User: An asparagine in one of the target's loops meets several binder side chains at once. The target is the UPF0125 protein BWZ07_01872 from Pseudomonadota, or possibly one domain of it, and the binder is a nanobody.

Target sequence: MSDSRNLQVEVVYALPDRVWRVPLVLASGSTVGDAVAASGLLDRLEDLANKPLDCGVFSQACSLNRVLQDGDRVEIYRPLLCDPKEVRRERAKR

Starting nanobody: QVQLVESGGGSVQAGGSLRLSCAASGSTDNLAAMGWFRQAPGKEREGVAALRIYGPSTYYANSVKGRFTVSLDNAKNTVYLQMNSLKPEDTALYYCAATKYYPKNLYNPELYEYWGQGTQVTVSA

This is the structural model for those sequences.
């Protein structure tokens, strides 16, 4: 029987020429958003800062509150590059 | 769209406590951060306390550290602000804010998309 208290999952962020993979052990009941946060990628990668967080599991888009299953691979999607609201916000922060 | 409704404001003597609540409704599935801002008359709006919806990251303004605690309910759509040891300087209109953007700086109001109407907190000496 599998141990329902812990999940083994992986968070992936891929660019055309590079991929980050972060294996994680999380408590049962953890969500997609919990995995992404625990991966540390949001704080390490400038591409992801101050942008909407879009994710999927096995190539299907999902919400951050989706409950994970053991063996899930969470994929962070590459964010849109041209967002007029984002440009204004970055400029206002200087 | 997300709607935010604050409650729990009021008047209290210095040294007292209040607990603010902010319920989010609508399309809340992808909110990334929620928090509390305040504005006293004649002053700029400032970040008070905020958290990322996912993960352990929190922010507290230096003036409230040790006295205020921000927290989130189990459903992740209601944020609370427990305010202890209140001072007259804490008197302000307190706003709840939320965003689906992953804010690098939790205290920056420019990254928050959704705002409540505010609840008044008044602390008398």
């Amino acid at each position: 029987m599998s141990d329902s208290r812990n999940l083994q999952v992986e968070v992936v962020y891929a660019l055309p020429d590079r991929v980050w993979r972060v294996p994680l052990v999380l408590a049962s009941g953890s969500t997609v958003g919990d995995a992404v946060a625990a991966s540390g990628l949001l704080d390490r990668l400038e591409d992801l800062a101050n942008k909407p967080l879009d994710c999927g599991v096995f190539s299907q888009a999902c919400s951050l509150n989706r409950v994970l299953q053991d063996g899930d691979r969470v994929e962070i999607y590459r964010p849109l590059l041209c967002d007029p609201k984002e440009v204004r916000r970055e400029r206002a922060k200087r | 769209q997300v709607q935010l409704v604050e409650s729990g404001g009021g008047s209290v003597q210095a040294g007292g406590s209040l607990r603010l609540s902010c319920a989010a409704s609508g399309s809340t599935d992808n909110l990334a951060a929620m928090g509390w801002f305040r504005q006293a008359p004649g002053k700029e709006r400032e970040g008070v306390a905020a958290l990322r919806i996912y993960g352990p990251s929190t922010y507290y303004a230096n003036s409230v550290k040790g006295r205020f605690t921000v927290s989130l309910d189990n459903a992740k759509n209601t944020v609370y602000l427990q305010m202890n040891s209140l001072k007259p300087e804490d008197t302000a209109l307190y706003y709840c804010a939320a965003t689906k953007y992953y804010p690098k700086n939790l205290y920056n109001p420019e990254l928050y998309e959704y705002w409540g109407q505010g609840t008044q907190v008044t602390v008398s000496a």

How do they fit together?

Model: The structures here are computed, and every effect on binding comes from a calculated interface score rather than an experiment. Numbering runs sequentially along each chain, with no antibody scheme.

That asparagine is the target's Asn50. The binder's CDR3 gathers around it and its neighbors with Tyr101, Tyr102, Lys104 and Leu111. In CDR1, Asp29 and Asn30 reach the target's loop from Ser63 to Asn65, while CDR2 places Tyr54 between that loop and a helix. Each mutant is made from, and compared with, the best design so far, called the template.

User: What does Y54R do in CDR2?

Model: Predicted binding is reduced. The binder's Tyr54 rests on the target's Gly33, Asp34 and Leu64 and hydrogen-bonds to the backbone of Asn65. With arginine, no reliable pose emerges. A flexible, charged chain is probably a poor substitute for a flat ring lying over glycine.

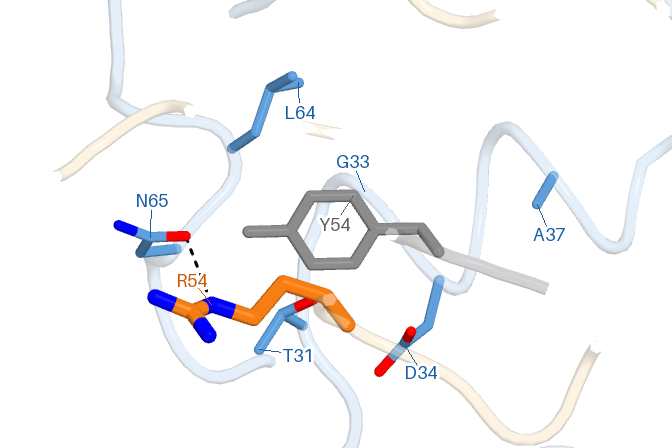
Y54R near the target's Gly33, Asp34 and Leu64, with the old side chain gray, the new one orange and target residues blue. Here and below, any dashes link polar atoms that lie close in one sampled model; some don't hold up in repeat predictions, and the text doesn't count them.

User: And Y54R together with L111T in CDR3?

Model: The pair is disfavored by the calculation. Besides losing the ring, it shortens the binder's Leu111, which leans on the target's Asn50. The pose is uncertain, and since Y54R already hurts alone, threonine's share is unclear.

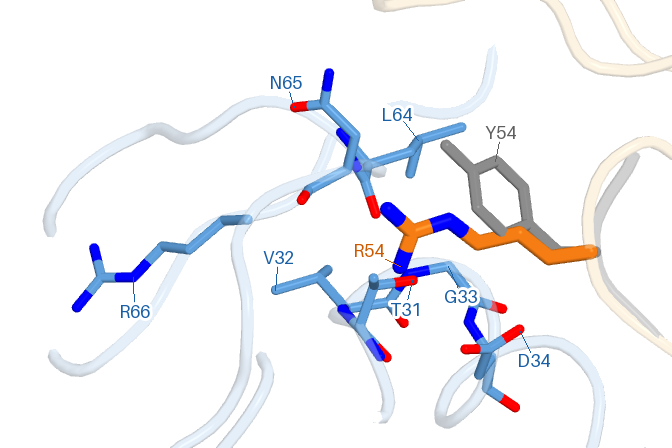
Y54R laid onto the template's pose, near the target's Gly33, Asp34 and Leu64.

User: What about L111Q?

Model: This swap is predicted to be harmful. Glutamine puts a polar amide where leucine touches the target's Asn50, and the complex cannot be placed with confidence. Nonpolar packing may matter here even against a polar partner.

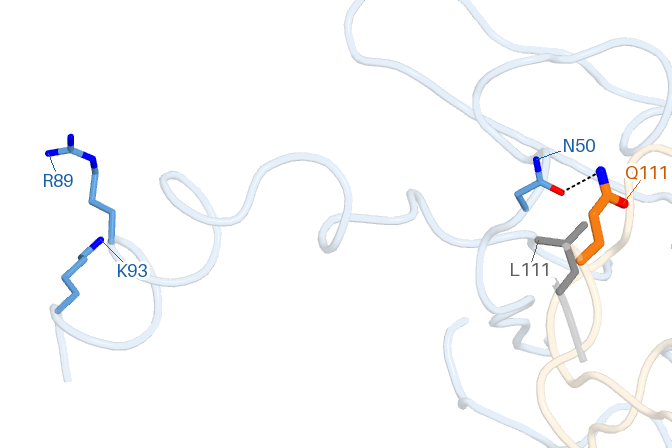
L111Q with the target's Asn50, Arg89 and Lys93.

User: How do K100Y and Y102G fare in CDR3?

Model: Predicted binding is weaker, with no dependable pose. The binder's Lys100 only grazes the target's Lys51, Pro52 and Leu53. Its Tyr102 does much more, packing against the target's Leu42, hydrogen-bonding to Asp43 and pairing backbone to backbone with Asn50 and Lys51. Glycine removes that side chain and may loosen the loop, though neither swap is isolated.

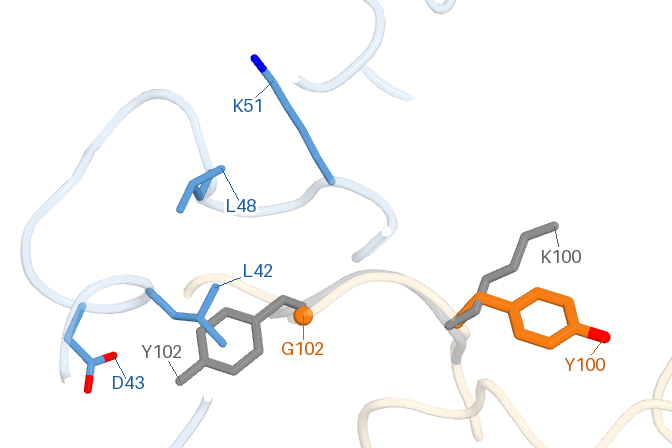
Y102G and K100Y laid onto the template's pose, near the target's Leu42, Asp43 and Lys51.

User: Next door, Y101W?

Model: Predicted binding is essentially unchanged. Tryptophan keeps tyrosine's contacts with the target's Asn50, Lys51 and Pro52 and also reaches Val87, Arg88 and Arg91. The extra surface brings no evident gain, so the starting design remains the template.

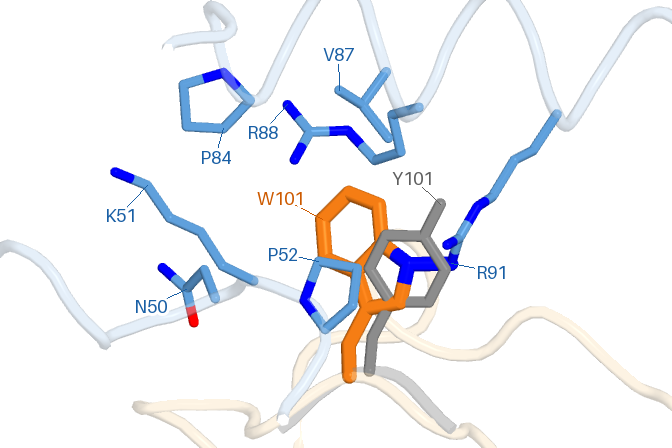
Y101W among the target's Asn50, Pro52, Val87 and Arg91.

User: What happens with Y101N and K104R?

Model: Predicted binding is improved, and this mutant becomes the template. The binder's smaller Asn101 still touches the target's Lys51 and Pro52 but leaves Asn50. Its Arg104 keeps lysine's packing on the target's Ala49 and the backbone hydrogen bond to Asn50, and adds a salt bridge to Glu46. That charge pairing could contribute, but the gain belongs to the two swaps jointly.

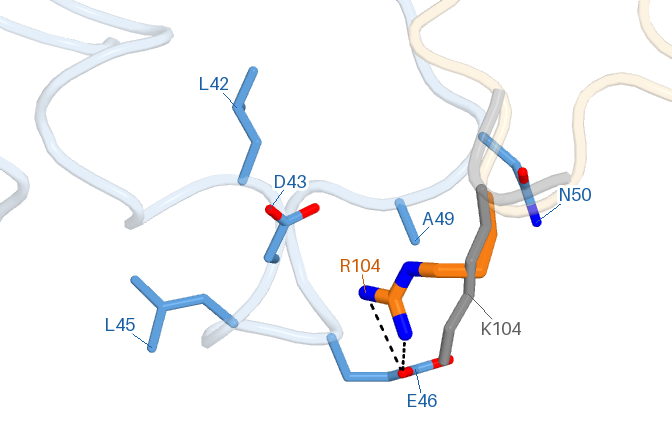
K104R beside the target's Glu46, Ala49 and Asn50.

User: Then Y102I with P103L?

Model: Predicted binding is much weaker, and the pose becomes unreliable. Isoleucine replaces the ring against the target's Leu42, while leucine replaces a proline that just brushes Asn50. Losing proline's rigidity beside a newly branched residue could disturb the backbone pairing with the target.

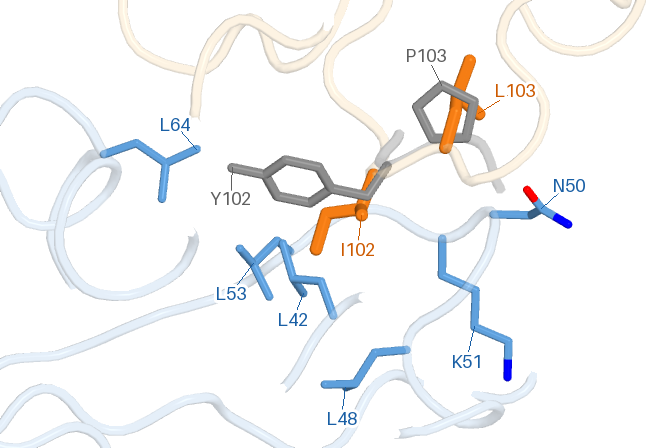
Y102I and P103L laid onto the template's pose, near the target's Leu42, Asn50 and Lys51.

User: Suppose R104K is combined with L111I?

Model: The combination is predicted to be harmless, without a gain, so the template stays. Lysine now makes the same salt bridge to the target's Glu46 and the same contacts with Ala49 and Asn50. Isoleucine sits against Asn50 as leucine does. Both swaps conserve the chemistry, and the bridge evidently does not require arginine.

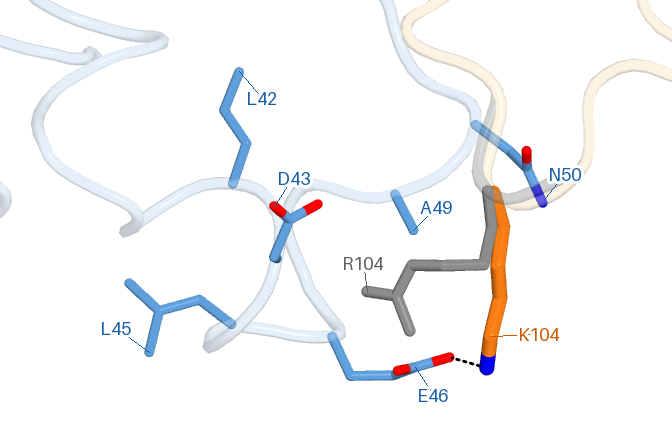
R104K facing the target's Glu46, Ala49 and Asn50.

User: What does Y102T do?

Model: It is inferior by the score. Threonine still touches the target's Leu42, keeps the backbone pairing with Asn50 and Lys51, and adds a hydrogen bond to the Lys51 backbone. However, the binder's Leu111 loses contact with Asn50. The large ring may fill this site and position the loop in a way that an added hydrogen bond cannot replace.

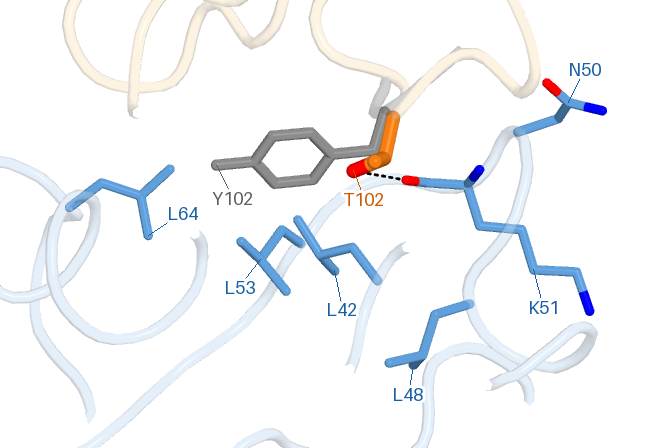
Y102T near the target's Leu42, Asn50 and Lys51.

User: And Y54M with Y102D?

Model: The calculation strongly disfavors them and finds no convincing pose. Methionine replaces the flat ring over the target's Gly33 and Leu64. Aspartate brings a negative charge next to the target's oily Leu42 and acidic Asp43. Either change could be costly.

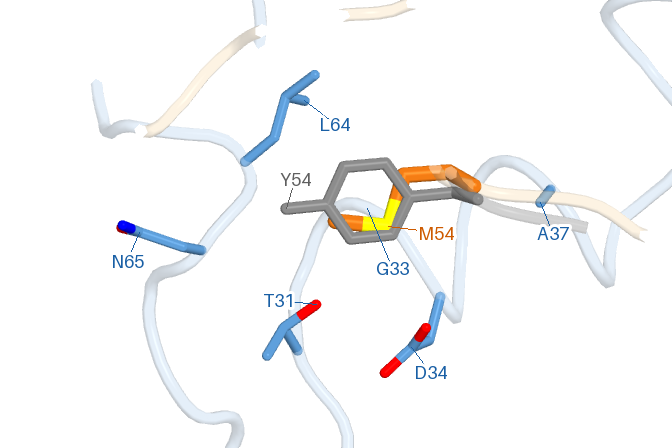
Y54M laid onto the template's pose, near the target's Gly33, Asp34 and Leu64.

User: How about D29N in CDR1 with N101W?

Model: Predicted binding is sharply reduced, leaving the pose in doubt. The binder's Asp29 lies against the target's Ser63 and Asn65, and its Asn101 against Lys51 and Pro52. Tryptophan at 101 is tolerated in the starting design, which casts suspicion on losing the aspartate. The template has changed since, however, so that remains an inference.

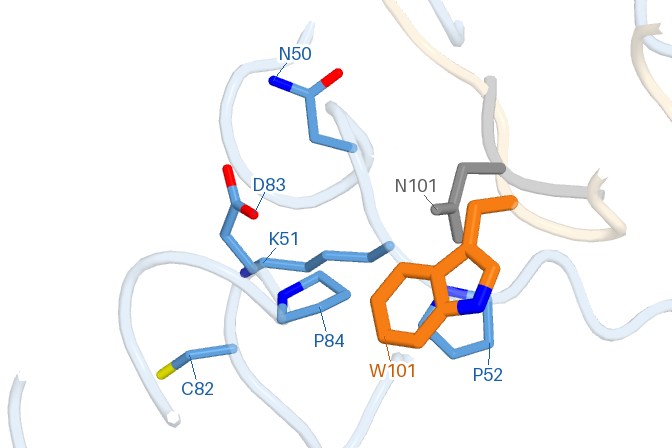
N101W near the target's Asn50, Lys51 and Pro52.

User: What about G55R in CDR2?

Model: It is predicted to be very harmful. The binder's Gly55 only skims the target's Ala37, and with arginine no trustworthy pose appears. There may be too little room beside the helix, or the turn may need backbone angles that glycine adopts most easily.

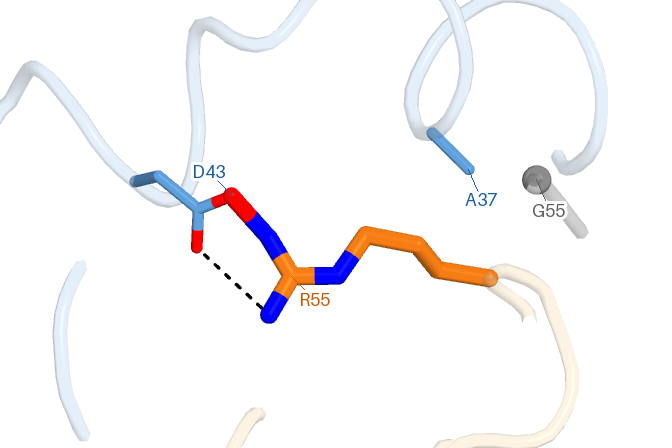
G55R with the target's Ala37 and Asp43.

User: And Y54R paired with Y102A?

Model: This mutant is far inferior by the score, and its placement is uncertain. It gives up the ring on the target's Gly33, Asp34 and Leu64 along with the ring on Leu42. That fits the losses seen when either tyrosine is replaced alone.

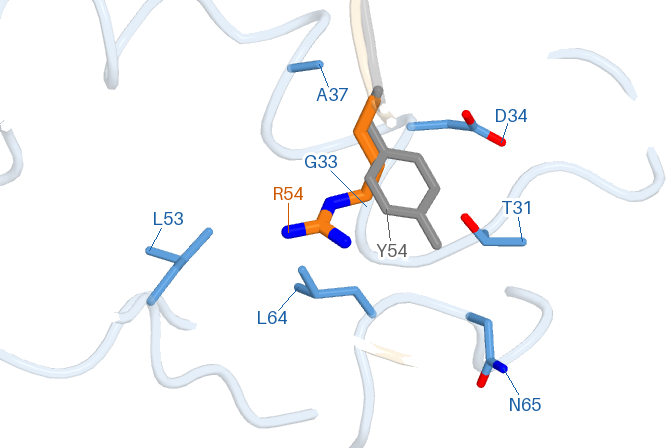
Y54R laid onto the template's pose, near the target's Gly33, Leu53 and Leu64.

User: How does Y54H fare?

Model: Predicted binding is weaker. Histidine stays on the target's Gly33 and Leu64, touches Asn65 and hydrogen-bonds to Thr31, but no longer packs on Asp34, which instead bonds to the backbone of the binder's Gly55. Elsewhere, the binder's Asp29 leaves the target's Ser63, and its Arg104 leaves Ala49. The smaller, more polar ring seems to seat the nanobody less well.

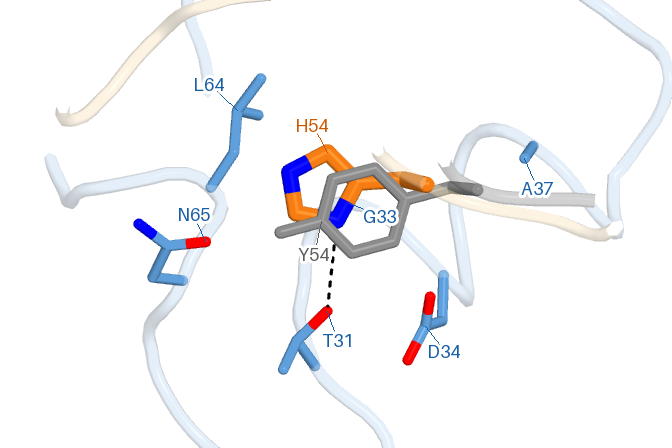
Y54H among the target's Thr31, Gly33, Leu64 and Asn65.

User: What do A32L in CDR1 and K100R do?

Model: They are favored by the calculation and carried into the template. The binder's Ala32 makes no lasting contact, whereas leucine reaches the target's Leu53 and Leu64. Arg100, like lysine, only grazes the target. The binder's Asp29 also gains a hydrogen bond to the target's Asn65, and its Tyr102 packs against Asp43. Covering the leucine patch is the likelier cause, though the swaps are not separated.

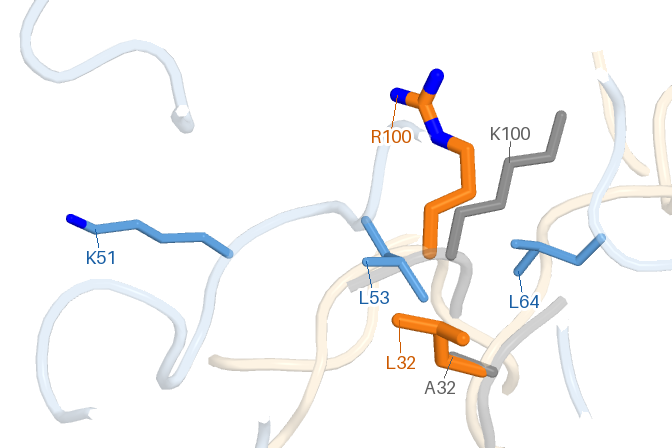
K100R and A32L near the target's Lys51, Leu53 and Leu64.

User: And Y54S with G55P?

Model: Predicted binding is greatly reduced, with no settled pose. Serine is too short to cover the target's Gly33, Asp34 and Leu64 as tyrosine does, and proline restricts the backbone near Ala37. Both plausibly contribute.

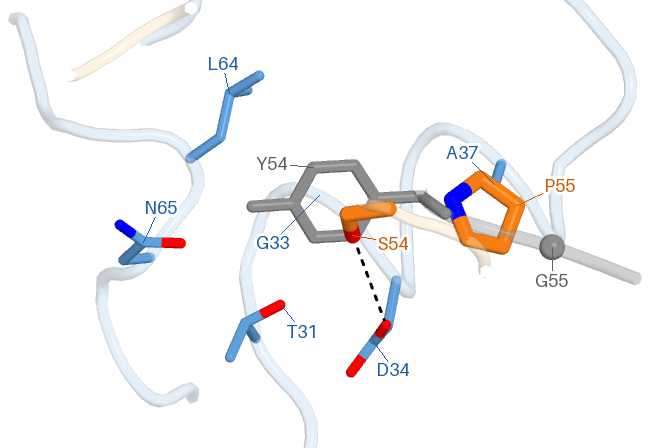
Y54S and G55P laid onto the template's pose, near the target's Gly33, Ala37 and Leu64.

User: What about N108T in CDR3?

Model: Predicted binding is about the same, and the swap is not kept. Neither residue makes steady contact with the target. The binder's Asp29 loses its hydrogen bond to the target's Asn65, and its Arg104 loses both the Glu46 salt bridge and a bond to the Leu45 backbone. Those polar links may therefore be individually less important than they look.

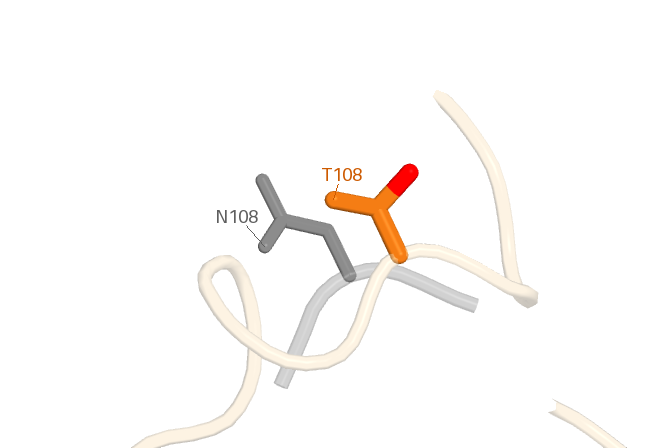
N108T, with no target residue close enough to be drawn.

User: And Y107F, also in CDR3?

Model: It is predicted to be helpful and joins the template. Neither ring steadily touches the target, and the only new contact is the binder's Asp29 packing against the target's Asn65. Removing the hydroxyl might alter how CDR3 settles, but the contacts do not explain the gain.

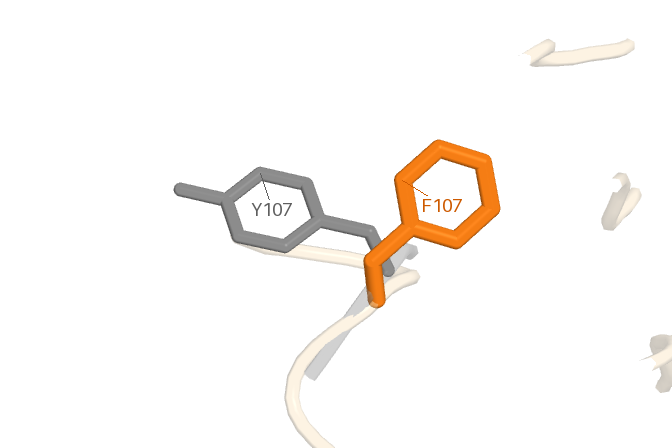
Y107F, with no target residue near enough to be drawn.

User: Which design comes out best overall?

Model: The one carrying A32L, K100R, Y101N, K104R and Y107F. Its predicted binding is much stronger than the starting design's, and its interface is modelled with confidence.

Final nanobody: QVQLVESGGGSVQAGGSLRLSCAASGSTDNLLAMGWFRQAPGKEREGVAALRIYGPSTYYANSVKGRFTVSLDNAKNTVYLQMNSLKPEDTALYYCAATRNYPRNLFNPELYEYWGQGTQVTVSA

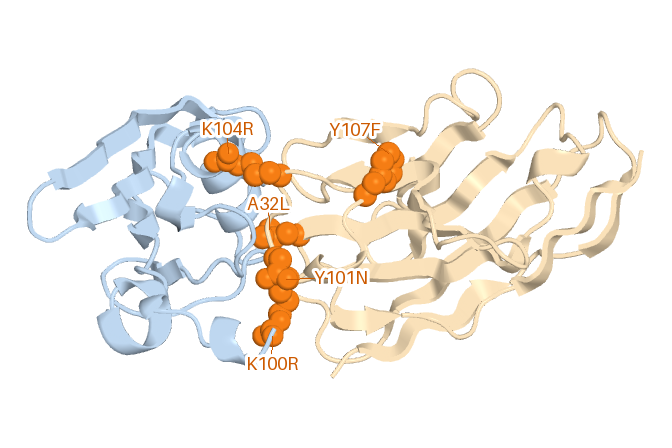
The whole final complex, with the target pale blue, the binder pale orange and side chains that differ from the start as orange spheres.

User: So what does this target want from a binder?

Model: The predictions favor two tyrosine anchors. The binder's Tyr54 covers the target's Gly33, Asp34 and Leu64. Its Tyr102 lies against the target's Leu42 and Asp43 while pairing with the backbone of Asn50 and Lys51. Every mutant replacing either one is disfavored.

Around these anchors, the calculation favors designs with leucine at binder position 32 for the target's Leu53 and Leu64, arginine or lysine at 104 near the target's Glu46, and leucine or isoleucine at 111 against its Asn50. The binder's Asp29 and Asn30 stay along the target's loop from Ser63 to Asn65. Binder position 101 need not be large, and phenylalanine is preferred to tyrosine at 107, apparently indirectly.

The predictions argue against trading either anchor ring for a small or charged side chain, replacing the binder's Gly55 with something bulky, or making position 111 polar. Changes to its Asp29 and Pro103 also deserve caution, although that evidence comes only from paired swaps.